The target is the exodeoxyribonuclease 7 small subunit of Streptococcus pyogenes serotype M1.

Target sequence: MSKTKTFEENLQDLETIVNKLENGDVPLEEAISEFQKGMLLSKELQKTLQAAEKTLVKVMQADGTEVDMDD

Starting antibody Fv, numbered sequentially along each chain: VH: EVQLQQSGAELVRPGASVKLSCTASGFTSTSYLMHWVKQRPEQGLEWIGRINLGLGSTRYAPKFQDKATITADTSSNTAYLQLSSLTSEDTAVYYCTRPYNTGKSVKYYWGQGTTLTVSS VL: DIQMTQTTSSLSASLGDRVTISCRASQDVRDLLNWYQQKPDGTVKLLIYYADRLSSGVPSRFSGSGSGTDYSLTISNLEQEDIATYFCQQYRGSVWTFGGGTKLEIK

Backbone model:
Amino acid sequence: MSKTKTFEENLQDLETIVNKLENGDVPLEEAISEFQKGMLLSKELQKTLQAAEKTLVKVMQADGTEVDMDD
Amino acid sequence: EVQLQQSGAELVRPGASVKLSCTASGFTSTSYLMHWVKQRPEQGLEWIGRINLGLGSTRYAPKFQDKATITADTSSNTAYLQLSSLTSEDTAVYYCTRPYNTGKSVKYYWGQGTTLTVSS
Amino acid sequence: DIQMTQTTSSLSASLGDRVTISCRASQDVRDLLNWYQQKPDGTVKLLIYYADRLSSGVPSRFSGSGSGTDYSLTISNLEQEDIATYFCQQYRGSVWTFGGGTKLEIK
């Protein structure tokens, strides 16, 4: 059974990767792999925010508010 | 040979300012961080802040934001710590430290420390 | 700020002993934790990074362990050169913080 990390878990994981890379606390041989993990986490977090935004638009449309969902 | 060389001991009066230096040699030209750390016997080690040597961007511990200014001169591989409005609480040994990443490991090089004494 | 606590401020042991130095964080530091050695002359070096990784050039008798809020440095087969003060340091937060240090003496 695979498990899906929560938004908060993914954000914490990204924070950890960013801290390691910014501080130089990653051996050079591991730096590319850590960066790639960070990029994937950033994309996953972005997808979650976009899905939450689409849900908010549906709620706002029920109250008569118009929104532009391009971009 | 990789090393960090700090400026010499300072004896200064309360209210004055001082500028300490830390010069790196043997490191490759990089955007690595340079950190400053304060050490007092009863208060231990305190992080002051850091500068990105390539970009010039800084970050400070909140306690030091109005006390310390960190700058760098990339042409001489030197970071500076300026301390203003000196009081007896600023009497300490100040260290610079910088990471050095190898292919399989990480090291942190530390300067030898600079003793600052604030005395009337 | 994340507070780091080393409850043992000094520790005395014999040559050849195995000692463990503890470090506790006020909140989870996610293994973003280093151990440093400061010799009596003031010289500081990194021993352990990322909680349990040995920095190059450091003897293998040093090891790190722990997770979450509780971390340890273990020194096996103590040698005279191990007389020093040992500090933990976290870098998860935007501010580095250090433990108060544990001074190791050889009897």

All structures and outcomes here are computed predictions, untested by experiment.

The first step is VH Y108V. The tyrosine, in CDR-H3, hydrogen-bonds to the backbone of target N23 and to target D25, against which it also rests. Predicted binding is weaker, and the starting design remains the reference. The variant cannot be placed reliably, but valine plainly lacks the reach and the hydroxyl to make those bonds.

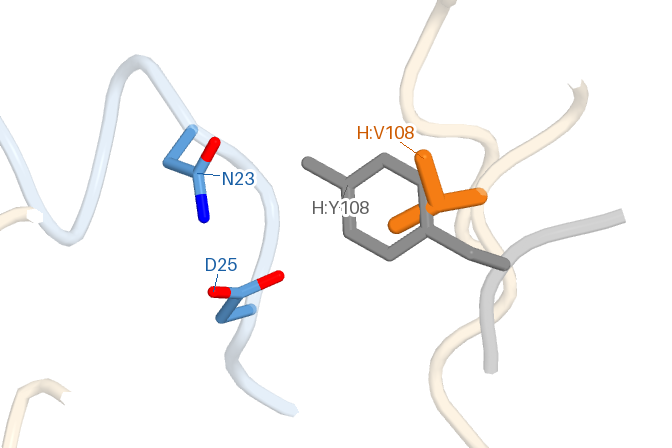
VH Y108V, with the old side chain in gray, the new one in orange, and target N23 and D25 in blue. Each close-up shows one of several predicted models, with close polar atoms joined by dashes; the description keeps to bonds found in a majority of the models.

Next comes VL L32V/N34D/Y49L. VL L32 lies against target T16 and K20, VL N34 grazes target D25, and the framework residue VL Y49 rests on target P27. The variant scores below the reference. Its pose is uncertain; smaller side chains may loosen the packing, or the new aspartate may repel target D25.

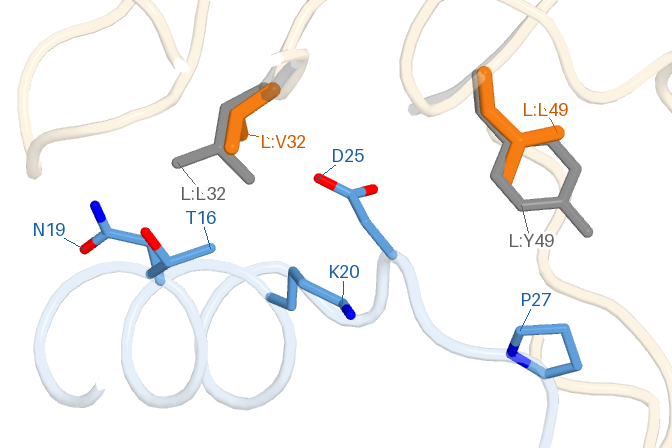
VL L32V/Y49L laid onto the reference pose, with target T16, K20, D25 and P27.

VH R59Y with VL R30N/R53H replaces arginines that form salt bridges to target E22, D13 and E30, respectively. VL R30 also hydrogen-bonds to target Q12 and T16. Computed binding goes down. No dependable pose emerges, though removing so much positive charge opposite acidic residues is a plausible cost.

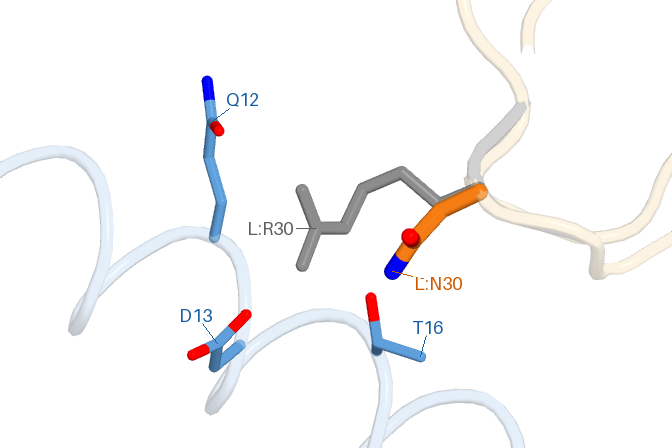
VL R30N laid onto the reference pose, with target Q12, D13 and T16.

VH N101D alters a CDR-H3 asparagine that hydrogen-bonds to the backbone of target G24 and V26 and touches target L28. The edit is predicted to be deleterious. The new contacts are unresolved, but aspartate keeps the shape while losing the amide donor, so it probably suits the loop's backbone carbonyls poorly.

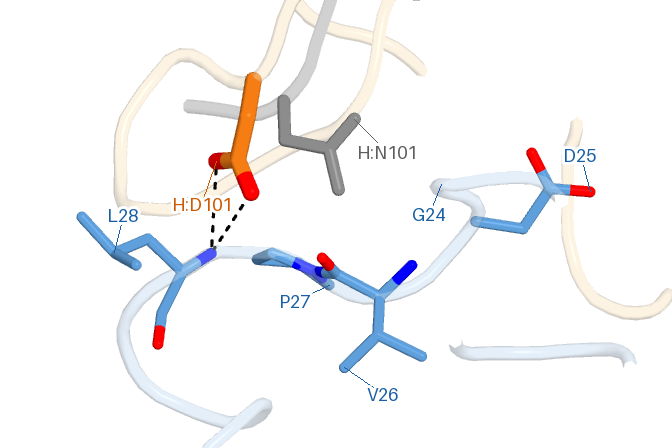
VH N101D beside target G24 through L28.

The following step combines VH Y32F/K104Y with VL Y49L. VH Y32 has no lasting target contact, VH K104 leans on target E29, and VL Y49 covers target P27. The modelled interaction gets weaker. Without a trustworthy pose, losing the lysine near an acid and losing the ring against proline are both possible causes.

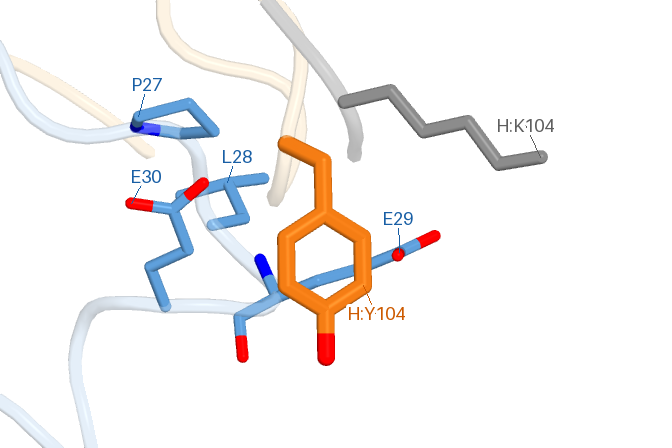
VH K104Y laid onto the reference pose, with target P27 through E30.

In VH S105N with VL Y49W/Y91F, the serine brushes target P27, VL Y49 rests on that proline, and VL Y91 lies against target D25. This combination scores below the reference. Its binding geometry is unclear, and no single edit can be blamed.

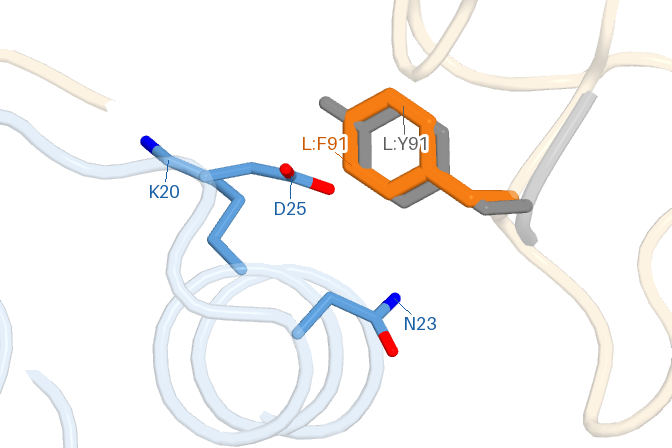
VL Y91F laid onto the reference pose, with target K20, N23 and D25.

VH Y100D changes a CDR-H3 residue that has no persistent contact with the target. Predicted binding is stronger, and the variant becomes the reference. The aspartate makes no steady contact either, but its neighbours rearrange. VH N101 now touches target P27 and takes over from VH T102 a backbone-to-backbone hydrogen bond with target L28, while giving up its packing there and its bond to target G24. The benefit is probably indirect, through the conformation of the loop.

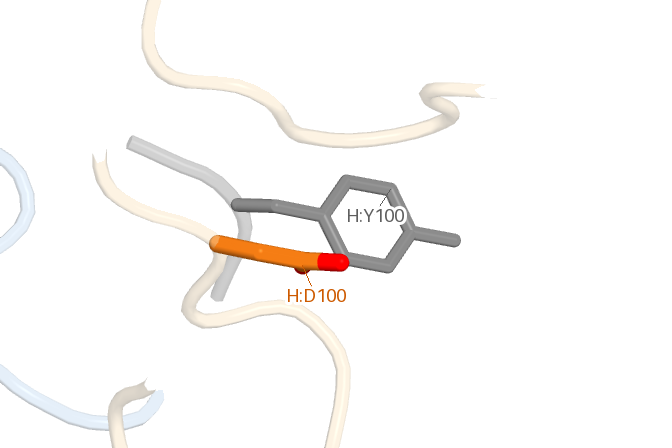
VH Y100D, with no target residue near enough to be drawn.

VH S105R is then paired with VL L32M/R53V. The serine skims target P27, the leucine meets target T16 and K20, and the arginine pairs with target E30. Computed binding drops sharply. The pose is too uncertain to show whether added bulk, altered packing or the missing charge is responsible.

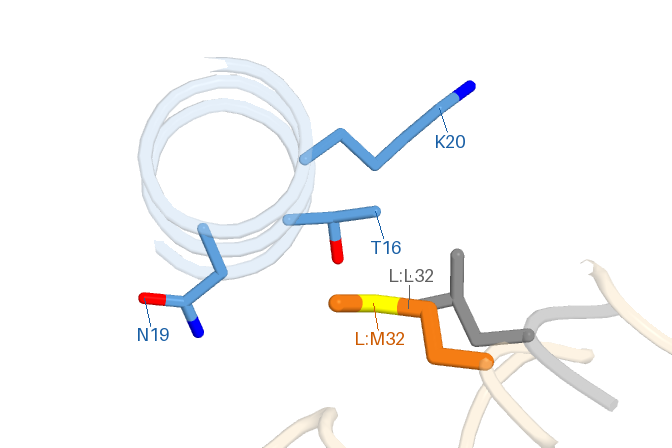
VL L32M beside target T16, N19 and K20.

VH N101Y/Y108N with VL Y91F involves several hydrogen bonds: VH N101 to the backbone of target V26 and L28, VH Y108 to target D25, and a backbone bond between VL Y91 and target N19. The modelled interaction gets much weaker. No reliable pose is found, but the result agrees with the earlier losses from single edits at both VH positions.

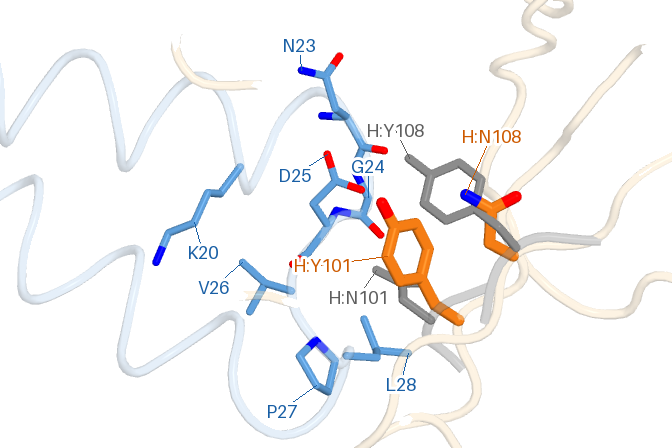
VH N101Y/Y108N laid onto the reference pose, with target K20 and N23 through L28.

The next step is VL R30H/R53K/Y91F. The arginines form salt bridges with target D13 and E30, and the tyrosine contacts target N19 and D25. Computed binding goes up, and all three edits are carried forward. VL H30 rests on target Q12 and hydrogen-bonds to it, VL K53 has no stable partner, and VL F91 lies against target N23 and D25. Packing also returns between VH N101 and target L28, and between VH Y108 and target D25. A closer fit may outweigh the lost salt bridges, although the edits' contributions cannot be separated.

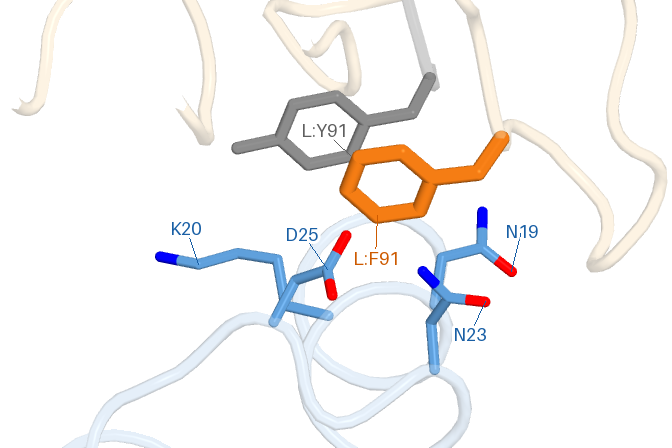
VL Y91F among target N19, K20, N23 and D25.

VH S31T with VL F91Y/S94G follows. VH S31 makes no regular target contact, VL F91 touches target N23 and D25, and VL S94 hydrogen-bonds to target E22. The variant scores above the reference and replaces it. The restored tyrosine keeps the ring contacts, extends them to target N19 and hydrogen-bonds to target D25. The glycine only grazes target N19, and target E22 loses both the serine's bond and a salt bridge from VH R50. The new bond to target D25 may compensate, though this step does not isolate it.

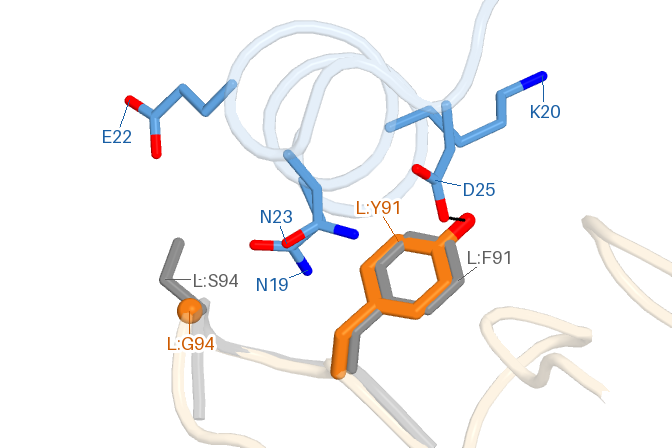
VL F91Y/S94G with target N19, E22, N23 and D25.

VL L32F enlarges a CDR-L1 leucine that now sits against target T16 and N19. Predicted binding is far weaker. Phenylalanine touches the same residues, but the hydrogen bonds from VH Y108 to target N23 and from VL N34 to target D25 disappear, as does the contact of VL Y49 with target P27. The larger ring may prop the target helix away from the binder.

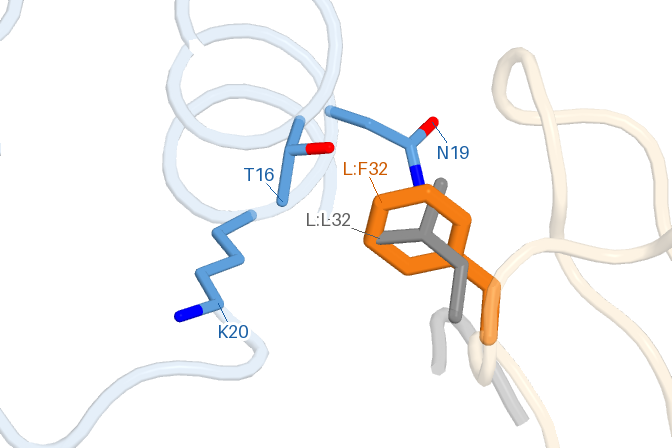
VL L32F beside target T16, N19 and K20.

In VH L33Y/K104E with VL R92Y, the leucine rests on target N23, the lysine lightly touches target P27 and E29, and the arginine hydrogen-bonds to target Q12. The set is predicted to be deleterious. VH Y33 contacts target E22 instead, VL Y92 bonds to target E15, and VH E104 lies close to target E29. Repulsion between these last two glutamates is one likely contributor.

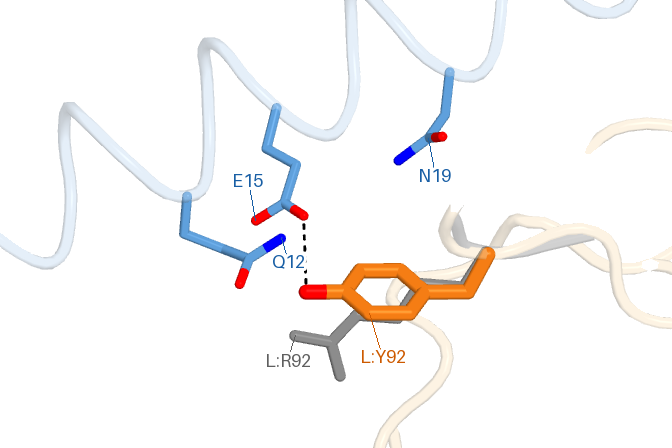
VL R92Y with target Q12, E15 and N19.

VH V106F replaces a CDR-H3 valine nestled against target D25, V26 and P27. The variant scores far below the reference. The ring contacts target G24, D25 and P27, and VL R92 even gains a salt bridge to target E15. These contacts do not explain so large a loss, though the ring may be too bulky for the loop.

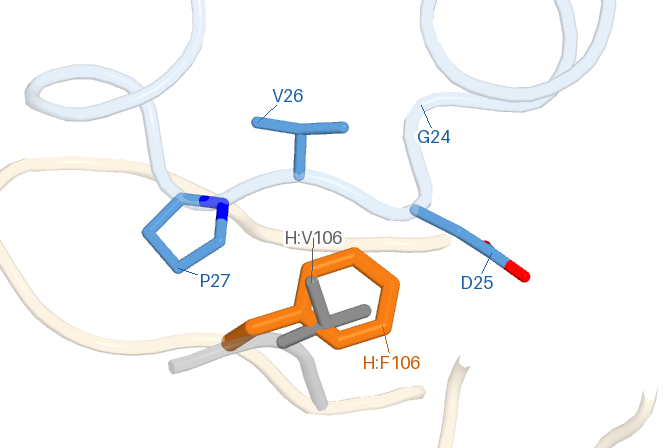
VH V106F against target G24 through P27.

VH S105K changes the adjacent serine, which only brushes target P27. The edit is predicted to be neutral and is not kept. Lysine makes the same glancing contact, suggesting a peripheral position, although VL Y49 slips off that proline.

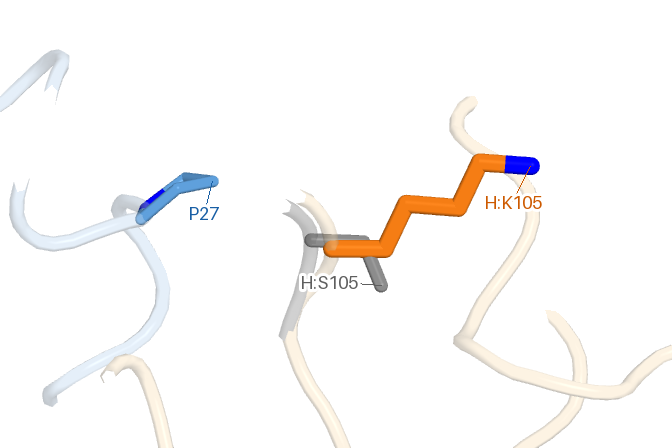
VH S105K near target P27.

VL Y91H exchanges the CDR-L3 tyrosine that spans target N19, N23 and D25 and hydrogen-bonds to the aspartate. Computed binding falls steeply. Histidine bonds to target N19 and D25 but packs only against the latter. Target N23 loses its bonds from VH Y108 and VL W96, and target D25 loses that from VL N34. Polar contacts alone apparently cannot replace the six-membered ring.

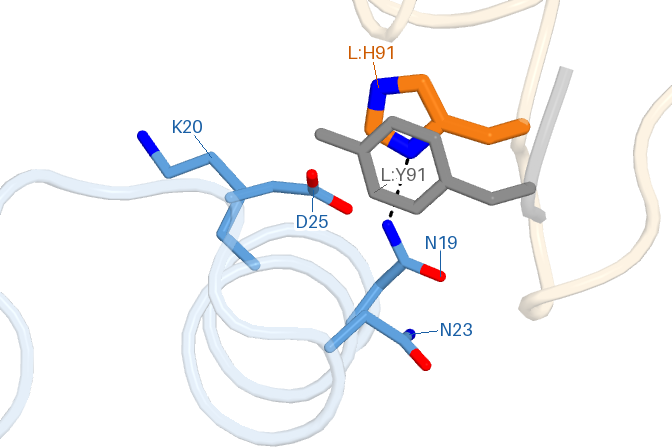
VL Y91H among target N19, K20, N23 and D25.

VH T30V with VL Y49W/Y91S edits the same tyrosine, along with VH T30 on target L28 and VL Y49 on target P27. The modelled interaction becomes much weaker. Tryptophan keeps the proline contact, but valine has no steady partner and serine scarcely reaches the target. The bonds from VH Y108 to target N23 and from VL N34 to target D25 vanish again, which suggests, without proving, that the missing ring matters.

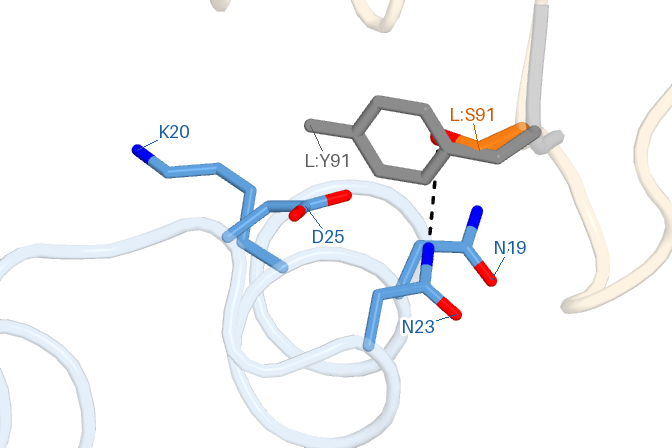
VL Y91S among target N19, K20, N23 and D25.

In VH G103F with VL Y49L/G93I, VH G103 skims target P27 and L28, VL Y49 rests on target P27, and VL G93 makes a backbone hydrogen bond with target N19. Predicted binding is much weaker. VH F103 gains packing and backbone bonds with target L28 and E29, and VL L49 shifts to target D25. However, VL I93 lacks the glycine's bond, VH N101 loses its bond to target L28, and VL H30 loses its bond to target Q12. The added bulk may displace contacts worth more than those it creates.

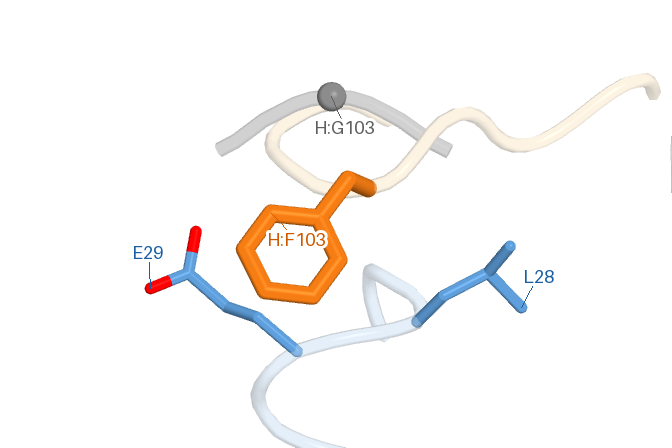
VH G103F beside target L28 and E29.

The best design overall carries VH S31T/Y100D and VL R30H/R53K/S94G. It scores far above the start, and its interface is predicted with moderate confidence.

Final sequence: VH: EVQLQQSGAELVRPGASVKLSCTASGFTSTTYLMHWVKQRPEQGLEWIGRINLGLGSTRYAPKFQDKATITADTSSNTAYLQLSSLTSEDTAVYYCTRPDNTGKSVKYYWGQGTTLTVSS VL: DIQMTQTTSSLSASLGDRVTISCRASQDVHDLLNWYQQKPDGTVKLLIYYADKLSSGVPSRFSGSGSGTDYSLTISNLEQEDIATYFCQQYRGGVWTFGGGTKLEIK

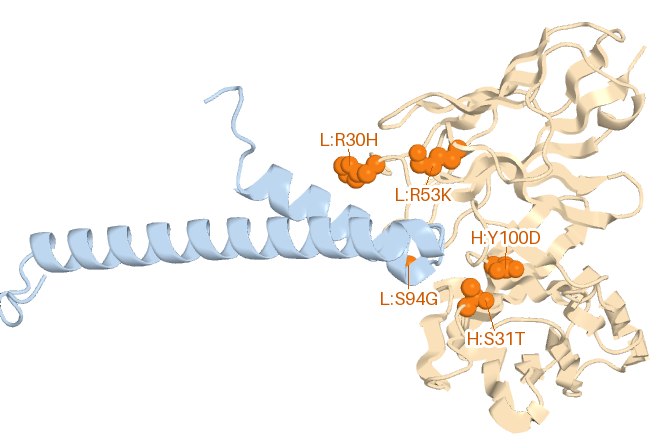
The whole final complex, with the target in pale blue, the binder in pale orange and side chains that differ from the start as orange spheres.

The predictions favor a binder that closely fits the target's helix from Q12 to N23 and the following loop through to L28. At the centre, target N23 and D25 receive hydrogen bonds from VH Y108 and from VL N34, Y91 and W96. Single edits support tyrosine at VH 108, asparagine at VH 101 facing the loop backbone, and a six-membered aromatic ring at VL 91, probably best as tyrosine. They also favor aliphatic side chains, valine at VH 106 and leucine at VL 32, over phenylalanine. Aspartate at VH 100 appears to help indirectly.

The edges seem more forgiving: VH 105 accepts lysine, and salt bridges to target D13 and E30 can be traded for other contacts. The predictions argue against extra bulk at the snug positions, against acids facing the target's loop backbone or, less certainly, its E29, and against new contacts that cost the hydrogen bonds around target N23 and D25.